Engineer: We have an antibody Fv against a ubiquitin-like domain-containing protein from a mimosoid legume.

The target sequence is: MGEDEELALHSRSQSSETYRKQLALSPMDRVPEYPSIIVKVASQDGRKLSFRIKRDTELIKLLLVFCERKEVSYRYMRFLYHGRRIRGKQTPRHLNMKDGDEIDAMTEQGGGAPSSGCCS

The starting design is: VH: EVQLVESGGGVVQPGRSLRLSCAASGFTFSDSYLHWVRQAPGKGPEWVAVISGRGGRTHSADSVKGRFTISRDNSFNTLYLQMNSLGPEDTAVYYCARLPFFFRLVDEEDNKPFWGQGTLVTVSS VL: QSVLTQPPSVSGAPGQRVTISCTGSSSNFGAGSSVHWYQQLPGRAPKLLIFDDDERPSGVPDRFSGSKSGTSASLAITGLQTEDEAYYYCQSEANGLLGYVFGGGTKVTVL

Structure prediction before any mutation:
């Protein structure tokens, strides 16, 4: 345990929960964000797949694996986080996702999508 | 418990083809991304190719692109590497492997990395 | 050529600590990538030693530890033992691709 952590904690008291709360509130001694979070991808039928992924990993990589596991084409799906479509090279950090957050997987509504643009 | 067993290595002349097989057991084969990695004598490992669990996505190293084809047969839990136009630079021990991935599915044993014993391919005249 | 850079060798006396660096570029070893470490004894396949930067598989002694910061990573061996004499390789996934990249390897010699 470093002296900096001890110094940041010297104003705190008894329980480990109180201790952690005070540590998290200190501007200089904030507990670092964990580099990975759990992200859930929820299908329209309510089933979910849970992934542990780094905050800086592009979500498209995860979504392509989800599509393969569900045997669906990525081009016929839309993926929403808080009602907004996930686009491009967005990462959990870009979207400020928290541990346990969910992505909604929905079929594209109609309107001229090409047949079979598969995830190969 | 997990097993990956490579076969099909041998000595071949330059320009010839060879097909490697990897028999898998002890895990859910169809859920696993699987790799071929090779190691030339006295050198570090070189990644060769990957295939997704259902076989729909493949990627190969630039050094083998167009010559090597990774494939799988999920009915027989077998991974393949078709190697065409072999040259001396392809001489190596070829491993079939399950490598760490950029994410982990929560509570799945099949995410743990594992390497086979390897099969030797020698390309010489 | 996408190879992670490792020193070709390090050495230490029994009981000492050695570290092995692994560095890449932002294009092949960035913040969204993880580092994994393998030990390879002569005539054997590489064996996973550390994964996801700092996690130890079951059965790996706690004297092996790893870290990653930016485009640089490190494997540390404390309490060096004669059986630790081996080649050690780092490995990562290429950023933005499904491709993979290995380091050139480091020979650890126990004096």
């Amino acid at each position: 345990m470093g002296e900096d952590e001890e110094l940041a904690l010297h104003s705190r008291s008894q329980s480990s929960e109180t201790y952690r709360k005070q540590l998290a509130l200190s501007p200089m001694d904030r507990v670092p964000e964990y580099p990975s979070i759990i992200v859930k991808v929820a299908s329209q039928d309510g089933r979910k797949l849970s992934f542990r992924i780094k905050r800086d990993t592009e979500l498209i990589k995860l979504l392509l694996v989800f599509c393969e596991r569900k045997e669906v084409s990525y081009r016929y799906m839309r993926f929403l986080y808080h009602g907004r479509r996930i686009r491009g090279k967005q990462t959990p950090r870009h979207l400020n996702m928290k541990d346990g957050d969910e992505i909604d997987a929905m079929t594209e509504q109609g309107g001229g999508a090409p047949s079979s643009g598969c995830c190969s | 418990e997990v097993q990956l067993v490579e076969s099909g290595g041998g000595v071949v002349q330059p320009g010839r083809s060879l097909r490697l097989s990897c028999a898998a057991s002890g895990f859910t084969f169809s859920d696993s991304y699987l790799h071929w990695v090779r190691q030339a004598p006295g050198k570090g490992p070189e990644w060769v190719a990957v295939i997704s669990g259902r076989g729909g996505r493949t990627h190969s190293a630039d050094s083998v692109k167009g010559r090597f084809t990774i494939s799988r047969d999920n009915s027989f839990n077998t991974l393949y590497l078709q190697m065409n136009s072999l040259g001396p630079e392809d001489t190596a021990v070829y491993y079939c492997a399950r490598l760490p991935f950029f994410f982990r599915l929560v509570d799945e044993e099949d995410n743990k990395p594992f390497w086979g014993q390897g099969t030797l391919v020698t390309v010489s005249s | 050529q996408s190879v992670l850079t490792q020193p070709p060798s390090v050495s230490g006396a029994p009981g000492q600590r050695v570290t092995i660096s692994c560095t890449g570029s932002s294009s092949n070893f960035g913040a969204g990538s993880s580092v994994h470490w393998y030990q390879q004894l002569p005539g054997r396949a590489p064996k996973l030693l550390i994964f996801d930067d700092d996690e130890r598989p079951s059965g790996v002694p706690d004297r092996f530890s790893g870290s990653k910061s930016g485009t640089s990573a490190s494997l540390a061996i404390t309490g060096l033992q004669t059986e630790d004499e081996a080649y050690y390789y780092c490995q990562s996934e290429a950023n933005g691709l499904l491709g993979y990249v290995f380091g050139g390897g480091t020979k650890v010699t126990v004096l």

How does it sit?

Analyst: All structures and outcomes here are predictions, with no measured affinities behind them. Numbering is sequential along each chain. CDR-H3 pairs its backbone with the target strand at S50 and R52, and heavy F103 lies between that strand and a helix, against target F51, I53 and V65. CDR-H1 and CDR-H2 meet target E68 and R69 on the helix, while the light chain meets target K54, D56 and T57.

Engineer: Heavy V106 touches target I38, S50 and F51, and light A31 touches target D56. Does the variant with heavy V106L and light A31P bind less well?

Analyst: No, it is predicted to bind better and becomes the parent, the best design so far. Both residues keep their partners. Leucine may fill the greasy strand surface better, and proline may stiffen CDR-L1, but their contributions can't be separated.

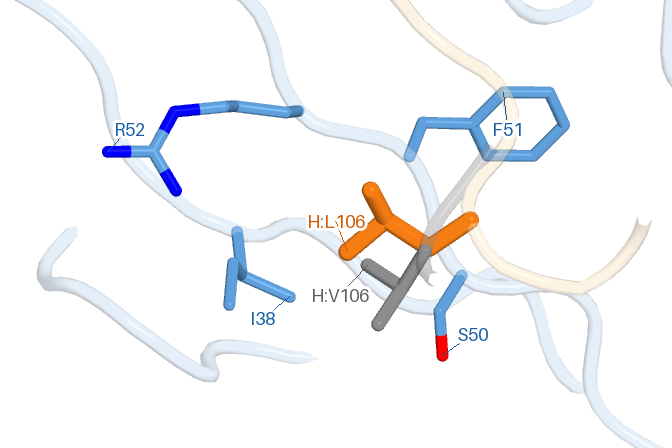
Heavy V106L beside target I38, S50, F51 and R52, with the old side chain gray, the new orange and the target blue. The close-ups each come from a single predicted structure, whose polar contacts are dashed; only those that persist from model to model count as bonds in the text.

Engineer: Next are heavy L106H, on that surface, and light D53N, which changes the salt-bridge partner of target K54. Do they weaken or strengthen binding?

Analyst: They weaken predicted binding, so the parent stays. Histidine loses target F51, asparagine only grazes target K54, and CDR-L1 loses hydrogen bonds. A polar ring probably suits this hydrophobic spot poorly.

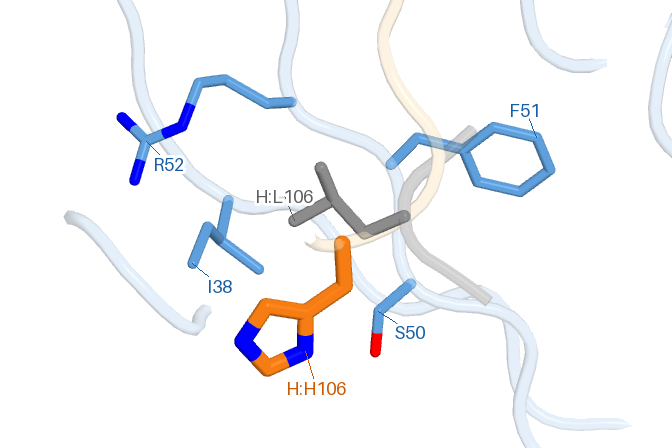
Heavy L106H with target I38, S50, F51 and R52.

Engineer: Take heavy Y33F, R104D, L106Y and E108R. The old residues meet target V65 and E68, R52, the strand around S50, and R69, respectively. Is this variant a stronger binder?

Analyst: No, it is modelled as weaker, in a different pose. Heavy D104 pairs with target R69, and heavy Y106 and R108 find no stable partner. Both backbone bonds to the strand vanish, which plausibly unseats CDR-H3.

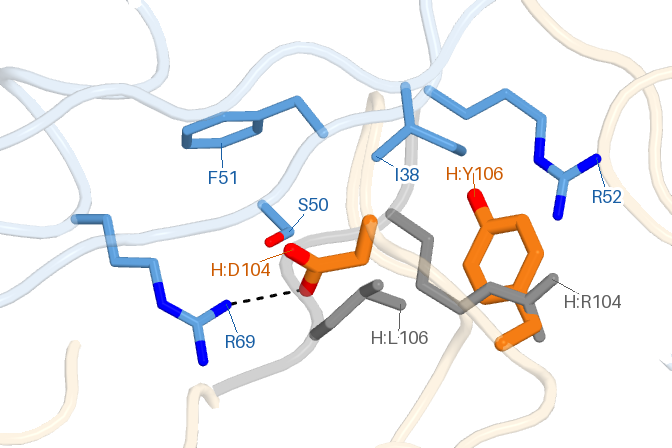
Heavy R104D and L106Y with target I38, S50, F51, R52 and R69.

Engineer: Heavy D31 contacts target R69, heavy S52 hydrogen-bonds to target E68, and light S33 makes a backbone bond to target K54. Is binding lost with heavy D31E and S52G plus light S33N?

Analyst: No, predicted binding is about the same, and the parent stays. Heavy E31 and G52 hardly reach their partners, while light N33 keeps the backbone bond. The serine's bond to target E68 looks dispensable.

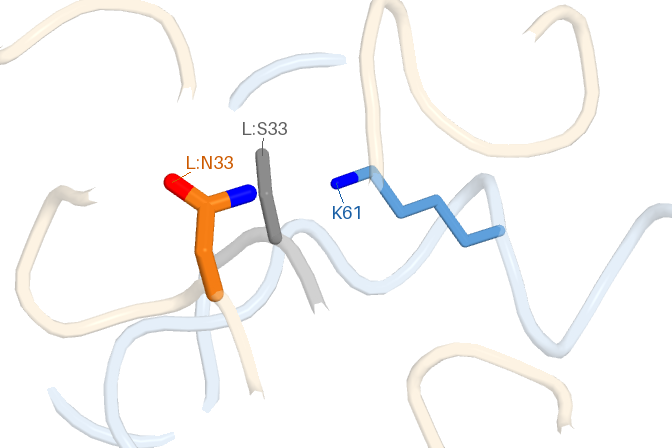
Light S33N with target K61.

Engineer: How would you classify heavy R104W with light D53Y? The arginine bonds through its backbone to target R52, despite their like charges, and the aspartate pairs with target K54.

Analyst: Predicted binding is greatly decreased. Tryptophan reaches target F51, K61, L62 and V65, but the pose shifts and tyrosine makes no lasting contact. The bulky ring may crowd the groove that heavy F103 occupies.

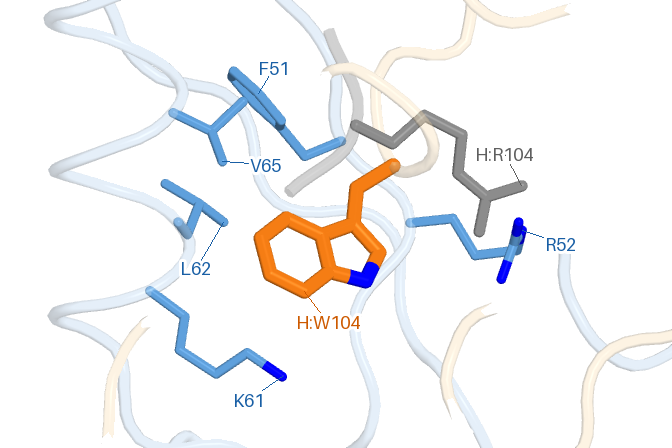
Heavy R104W with target F51, R52, K61, L62 and V65, the old binder overlaid on the new pose.

Engineer: Heavy S52G and light S33N return, with heavy R57I and light P57A. That arginine skims target L64 and E68, and the proline has no stable contact. What is the impact?

Analyst: Computed binding strength increases, making this the parent. Heavy I57 rests against target E68, which gains hydrogen bonds from heavy Y33 and the heavy G55 backbone. CDR-H2 seems to cradle the glutamate better. The returning pair showed no gain earlier, hinting at a role for the new mutations without isolating either.

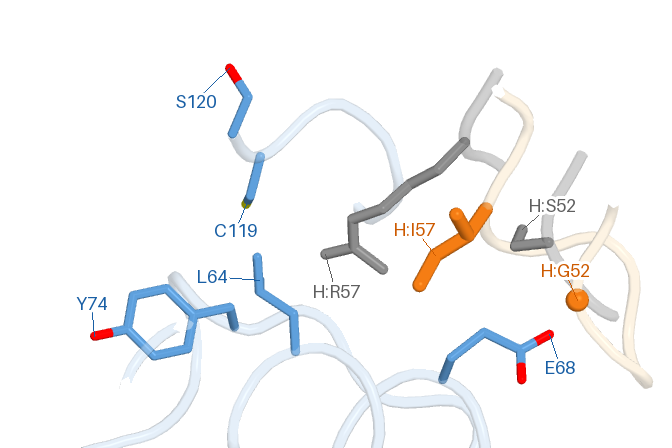
Heavy R57I and S52G with target L64, E68 and Y74.

Engineer: Now heavy G55S, L106T and D107Y with light P31L. Those positions currently bond to target E68, cover the strand, pair with target R69 and touch target D56. Does this variant bind less well?

Analyst: Yes, far less well in the prediction. Light L31 keeps its contact, but heavy S55 loses the backbone bond, heavy T106 touches only target R52, and both aspartate bridges to target R69 go. Several anchors failing together probably explains the large drop.

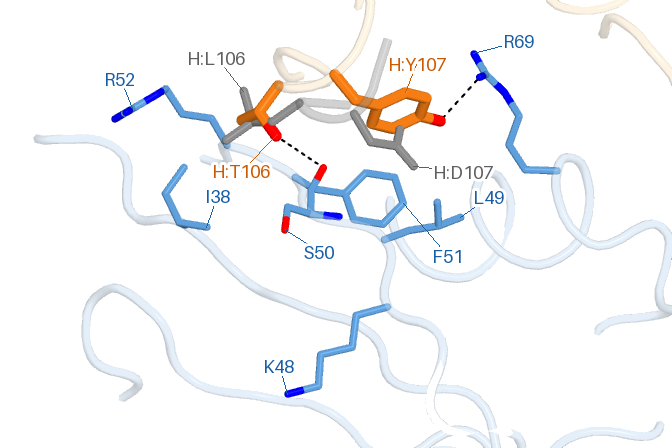
Heavy L106T and D107Y with target I38, S50, F51, R52 and R69.

Engineer: Heavy Y33 holds target V65 and E68, heavy L105 and L106 cover the strand, and light N33 bonds to target K54. Do heavy Y33I, L105M and L106M with light N33F weaken or strengthen binding?

Analyst: They weaken it, by prediction. The methionines keep most strand contacts, and phenylalanine keeps the backbone bond. Target E68, however, loses bonds from heavy positions 33 and 55, so a looser hold on the helix may be responsible.

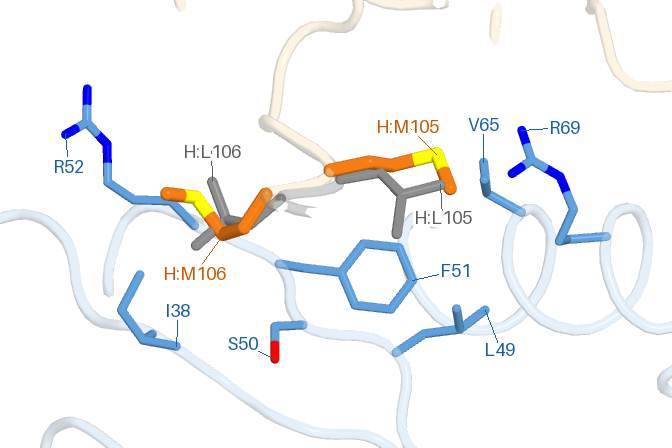
Heavy L106M and L105M with target I38, L49, S50, F51 and R52.

Engineer: Try heavy R54I and L106E with light S34G and D53G. Heavy R54 bridges to target E71, heavy L106 lies on the strand, and light S34 and D53 brush and bridge target K54, respectively. Is this a stronger binder?

Analyst: No, it is expected to be weaker. Both salt bridges go, heavy E106 leaves the strand, and the shifted pose costs heavy F103 much of its packing. A charge is probably unwelcome beside target I38 and F51.

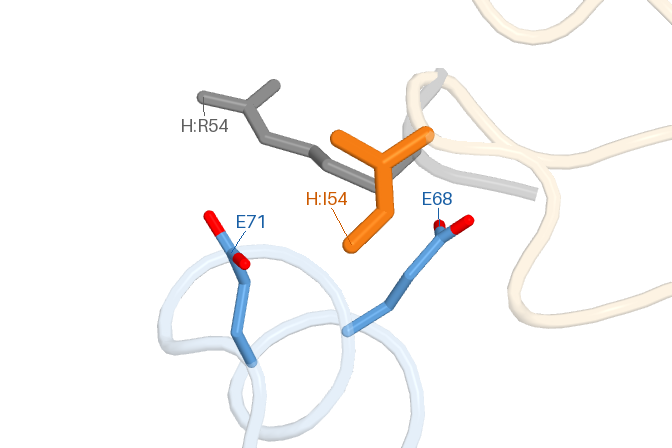
Heavy R54I with target E68 and E71, the old binder overlaid on the new pose.

Engineer: Is binding lost with only light S34G and D53S, at those same positions beside target K54?

Analyst: No, predicted binding is roughly preserved, and the parent stays. The pose shifts and the bridge goes, but the light D52 backbone picks up target K54. The bridge therefore seems replaceable, which casts suspicion on the heavy mutations in the previous variant.

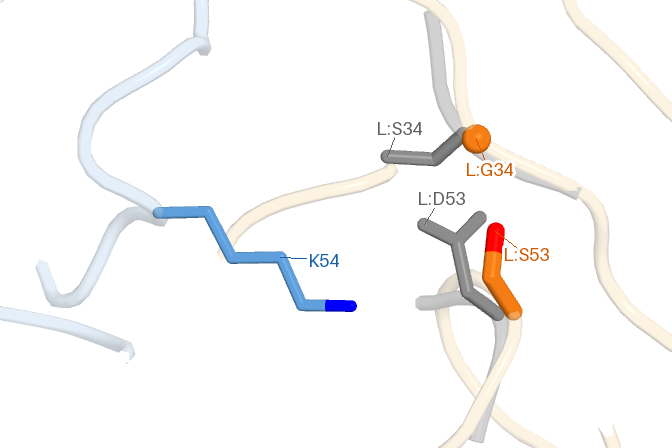
Light D53S and S34G with target K54, the old binder overlaid on the new pose.

Engineer: Classify heavy Y33R with light P31E and S34Y. The old residues touch target V65 and E68, D56, and, faintly, K54.

Analyst: Modelled binding is sharply decreased. Heavy R33 bridges to target E68 and light Y34 leans on target K54, but CDR-H2 loses backbone bonds to that glutamate. Light E31 also puts a negative charge beside target D56. Those costs likely outweigh the new bridge.

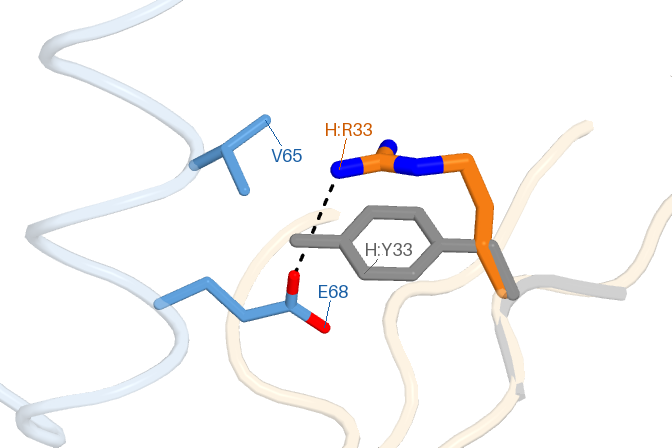
Heavy Y33R with target V65 and E68, the old binder overlaid on the new pose.

Engineer: Heavy G55 and I57 both contact target E68. What is the impact of heavy G55N and I57M?

Analyst: Predicted binding strength decreases. Both new residues merely skim the target, and heavy positions 55 and 56 lose their backbone bonds to target E68. Glycine may permit a turn that larger residues disturb.

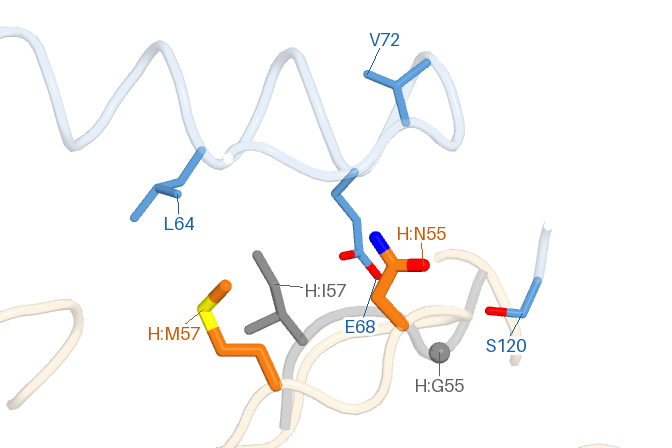
Heavy I57M and G55N with target L64, E68 and V72.

Engineer: Heavy G52 grazes target E68, heavy G53 bonds to it, and light L97 touches target K61 and L64. Does the variant with heavy G52N and G53N plus light L97N bind less well?

Analyst: Yes, less well, as computed. Heavy N52 bonds to the target E68 backbone, but heavy N53 trades its bond for contact with target R69, the pose shifts and light N97 disengages. Crowding in CDR-H2 and lost hydrophobic packing could both contribute.

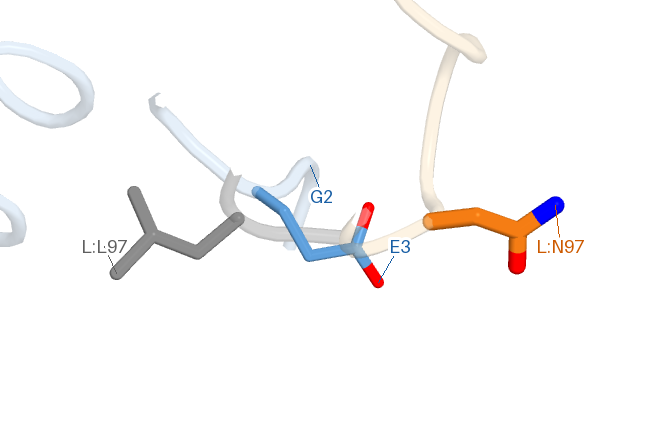
Light L97N with target G2 and E3, the old binder overlaid on the new pose.

Engineer: Heavy G55 bonds to target E68, heavy F103 fills the groove, and heavy D107 pairs with target R69. Do heavy G55E, F103M and D107N weaken or strengthen binding?

Analyst: They are predicted to weaken it. Methionine loses target K61 and L62, asparagine loses the bridge, and glutamate hardly reaches target E68. Each replacement tried for heavy G55 loses its backbone bond, suggesting that the turn needs glycine.

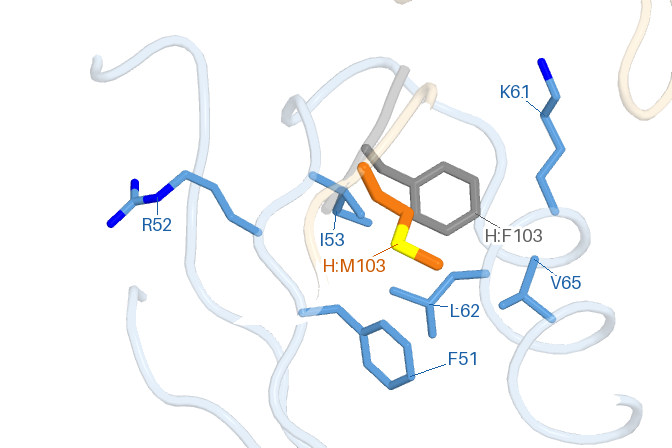
Heavy F103M with target F51, I53, K61, L62 and V65.

Engineer: Consider heavy R54W with light D53T and L97E, replacing the partners of target E71, K54, and K61 and L64. Is this variant stronger?

Analyst: No, it is modelled as much weaker. Tryptophan adds hydrogen bonds to target E68 but cannot bridge to target E71. Light T53 disengages, light E97 keeps only target L64, and heavy D31 loses its bridge to target R69. The combined loss of charge pairs may explain it.

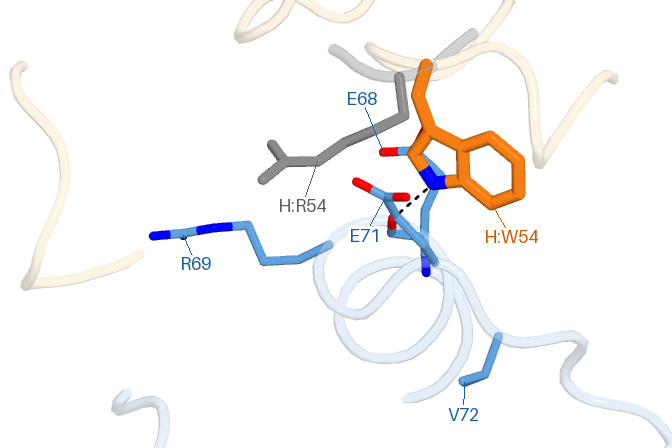
Heavy R54W with target E68, R69 and E71.

Engineer: Heavy F103 sits in the groove, heavy R104 bonds to target R52, and heavy L105 covers target L49 and F51. Is binding lost with heavy F103L, R104T and L105M?

Analyst: No, predicted binding improves, and this becomes the parent. Leucine keeps the groove's hydrophobic contacts, and methionine keeps target F51. Threonine, which favors strands, retains the backbone bond without a positive charge beside target R52. That relief may help, though no mutation is isolated.

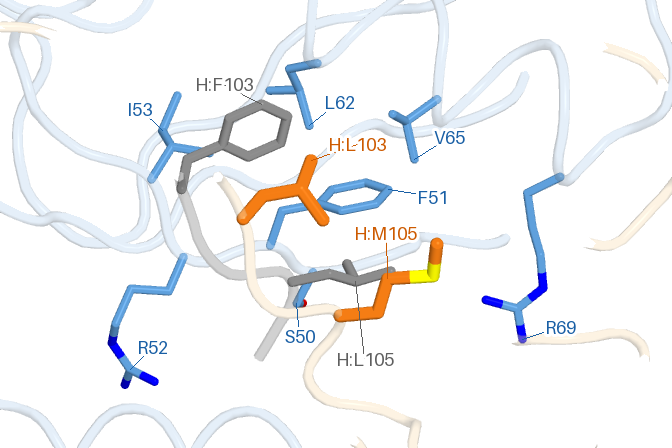
Heavy F103L and L105M with target F51, R52, I53, L62 and V65, the old binder overlaid on the new pose.

Engineer: Classify heavy Y33V and M105L with light L98F. Heavy Y33 meets target V65 and E68, heavy M105 touches target F51, and light L98 brushes target K61.

Analyst: Predicted binding is essentially unchanged, so the parent stays. Valine makes no stable contact, but leucine regains target L49 and phenylalanine reaches target L64 and V65, perhaps compensating for the tyrosine.

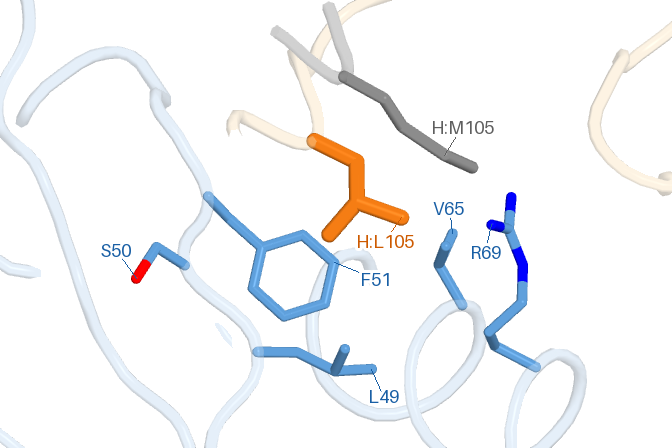
Heavy M105L with target L49, F51 and V65.

Engineer: Which design is best overall?

Analyst: The one carrying heavy S52G, R57I, F103L, R104T, L105M and V106L with light A31P, S33N and P57A. It is predicted to bind far better than the start, with a confidently modelled interface.

Its sequence is: VH: EVQLVESGGGVVQPGRSLRLSCAASGFTFSDSYLHWVRQAPGKGPEWVAVIGGRGGITHSADSVKGRFTISRDNSFNTLYLQMNSLGPEDTAVYYCARLPFFLTMLDEEDNKPFWGQGTLVTVSS VL: QSVLTQPPSVSGAPGQRVTISCTGSSSNFGPGNSVHWYQQLPGRAPKLLIFDDDERASGVPDRFSGSKSGTSASLAITGLQTEDEAYYYCQSEANGLLGYVFGGGTKVTVL

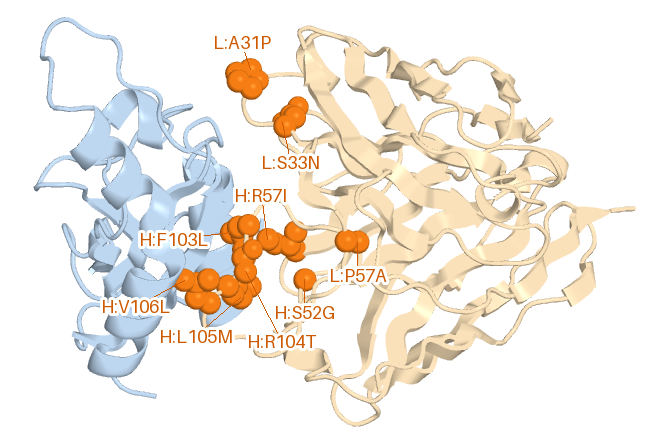
The final complex, with the target pale blue, the binder pale orange and side chains that differ from the start as orange spheres.

Engineer: What does this target want from a binder?

Analyst: The predictions favor a CDR-H3 paired with the backbone of target S50 and R52. That goes with leucine at heavy 103 against target F51, I53, L62 and V65, a modest uncharged residue at heavy 104, leucine or methionine at heavy 105, and leucine at heavy 106 over target I38.

On the helix, they favor glycines at heavy 53, 55 and 56 offering backbone bonds to target E68, with heavy I57 alongside. Heavy R54 complements target E71, and acidic residues such as heavy D31 and D107 complement target R69. Heavy Y33 and light D53 make contacts that seem replaceable when neighbors compensate.

Mutations came in groups, so the cautions are inferences: avoid polar or charged residues at heavy 106, tryptophan at heavy 104, added side chains on the CDR-H2 glycines, and an acid beside target D56.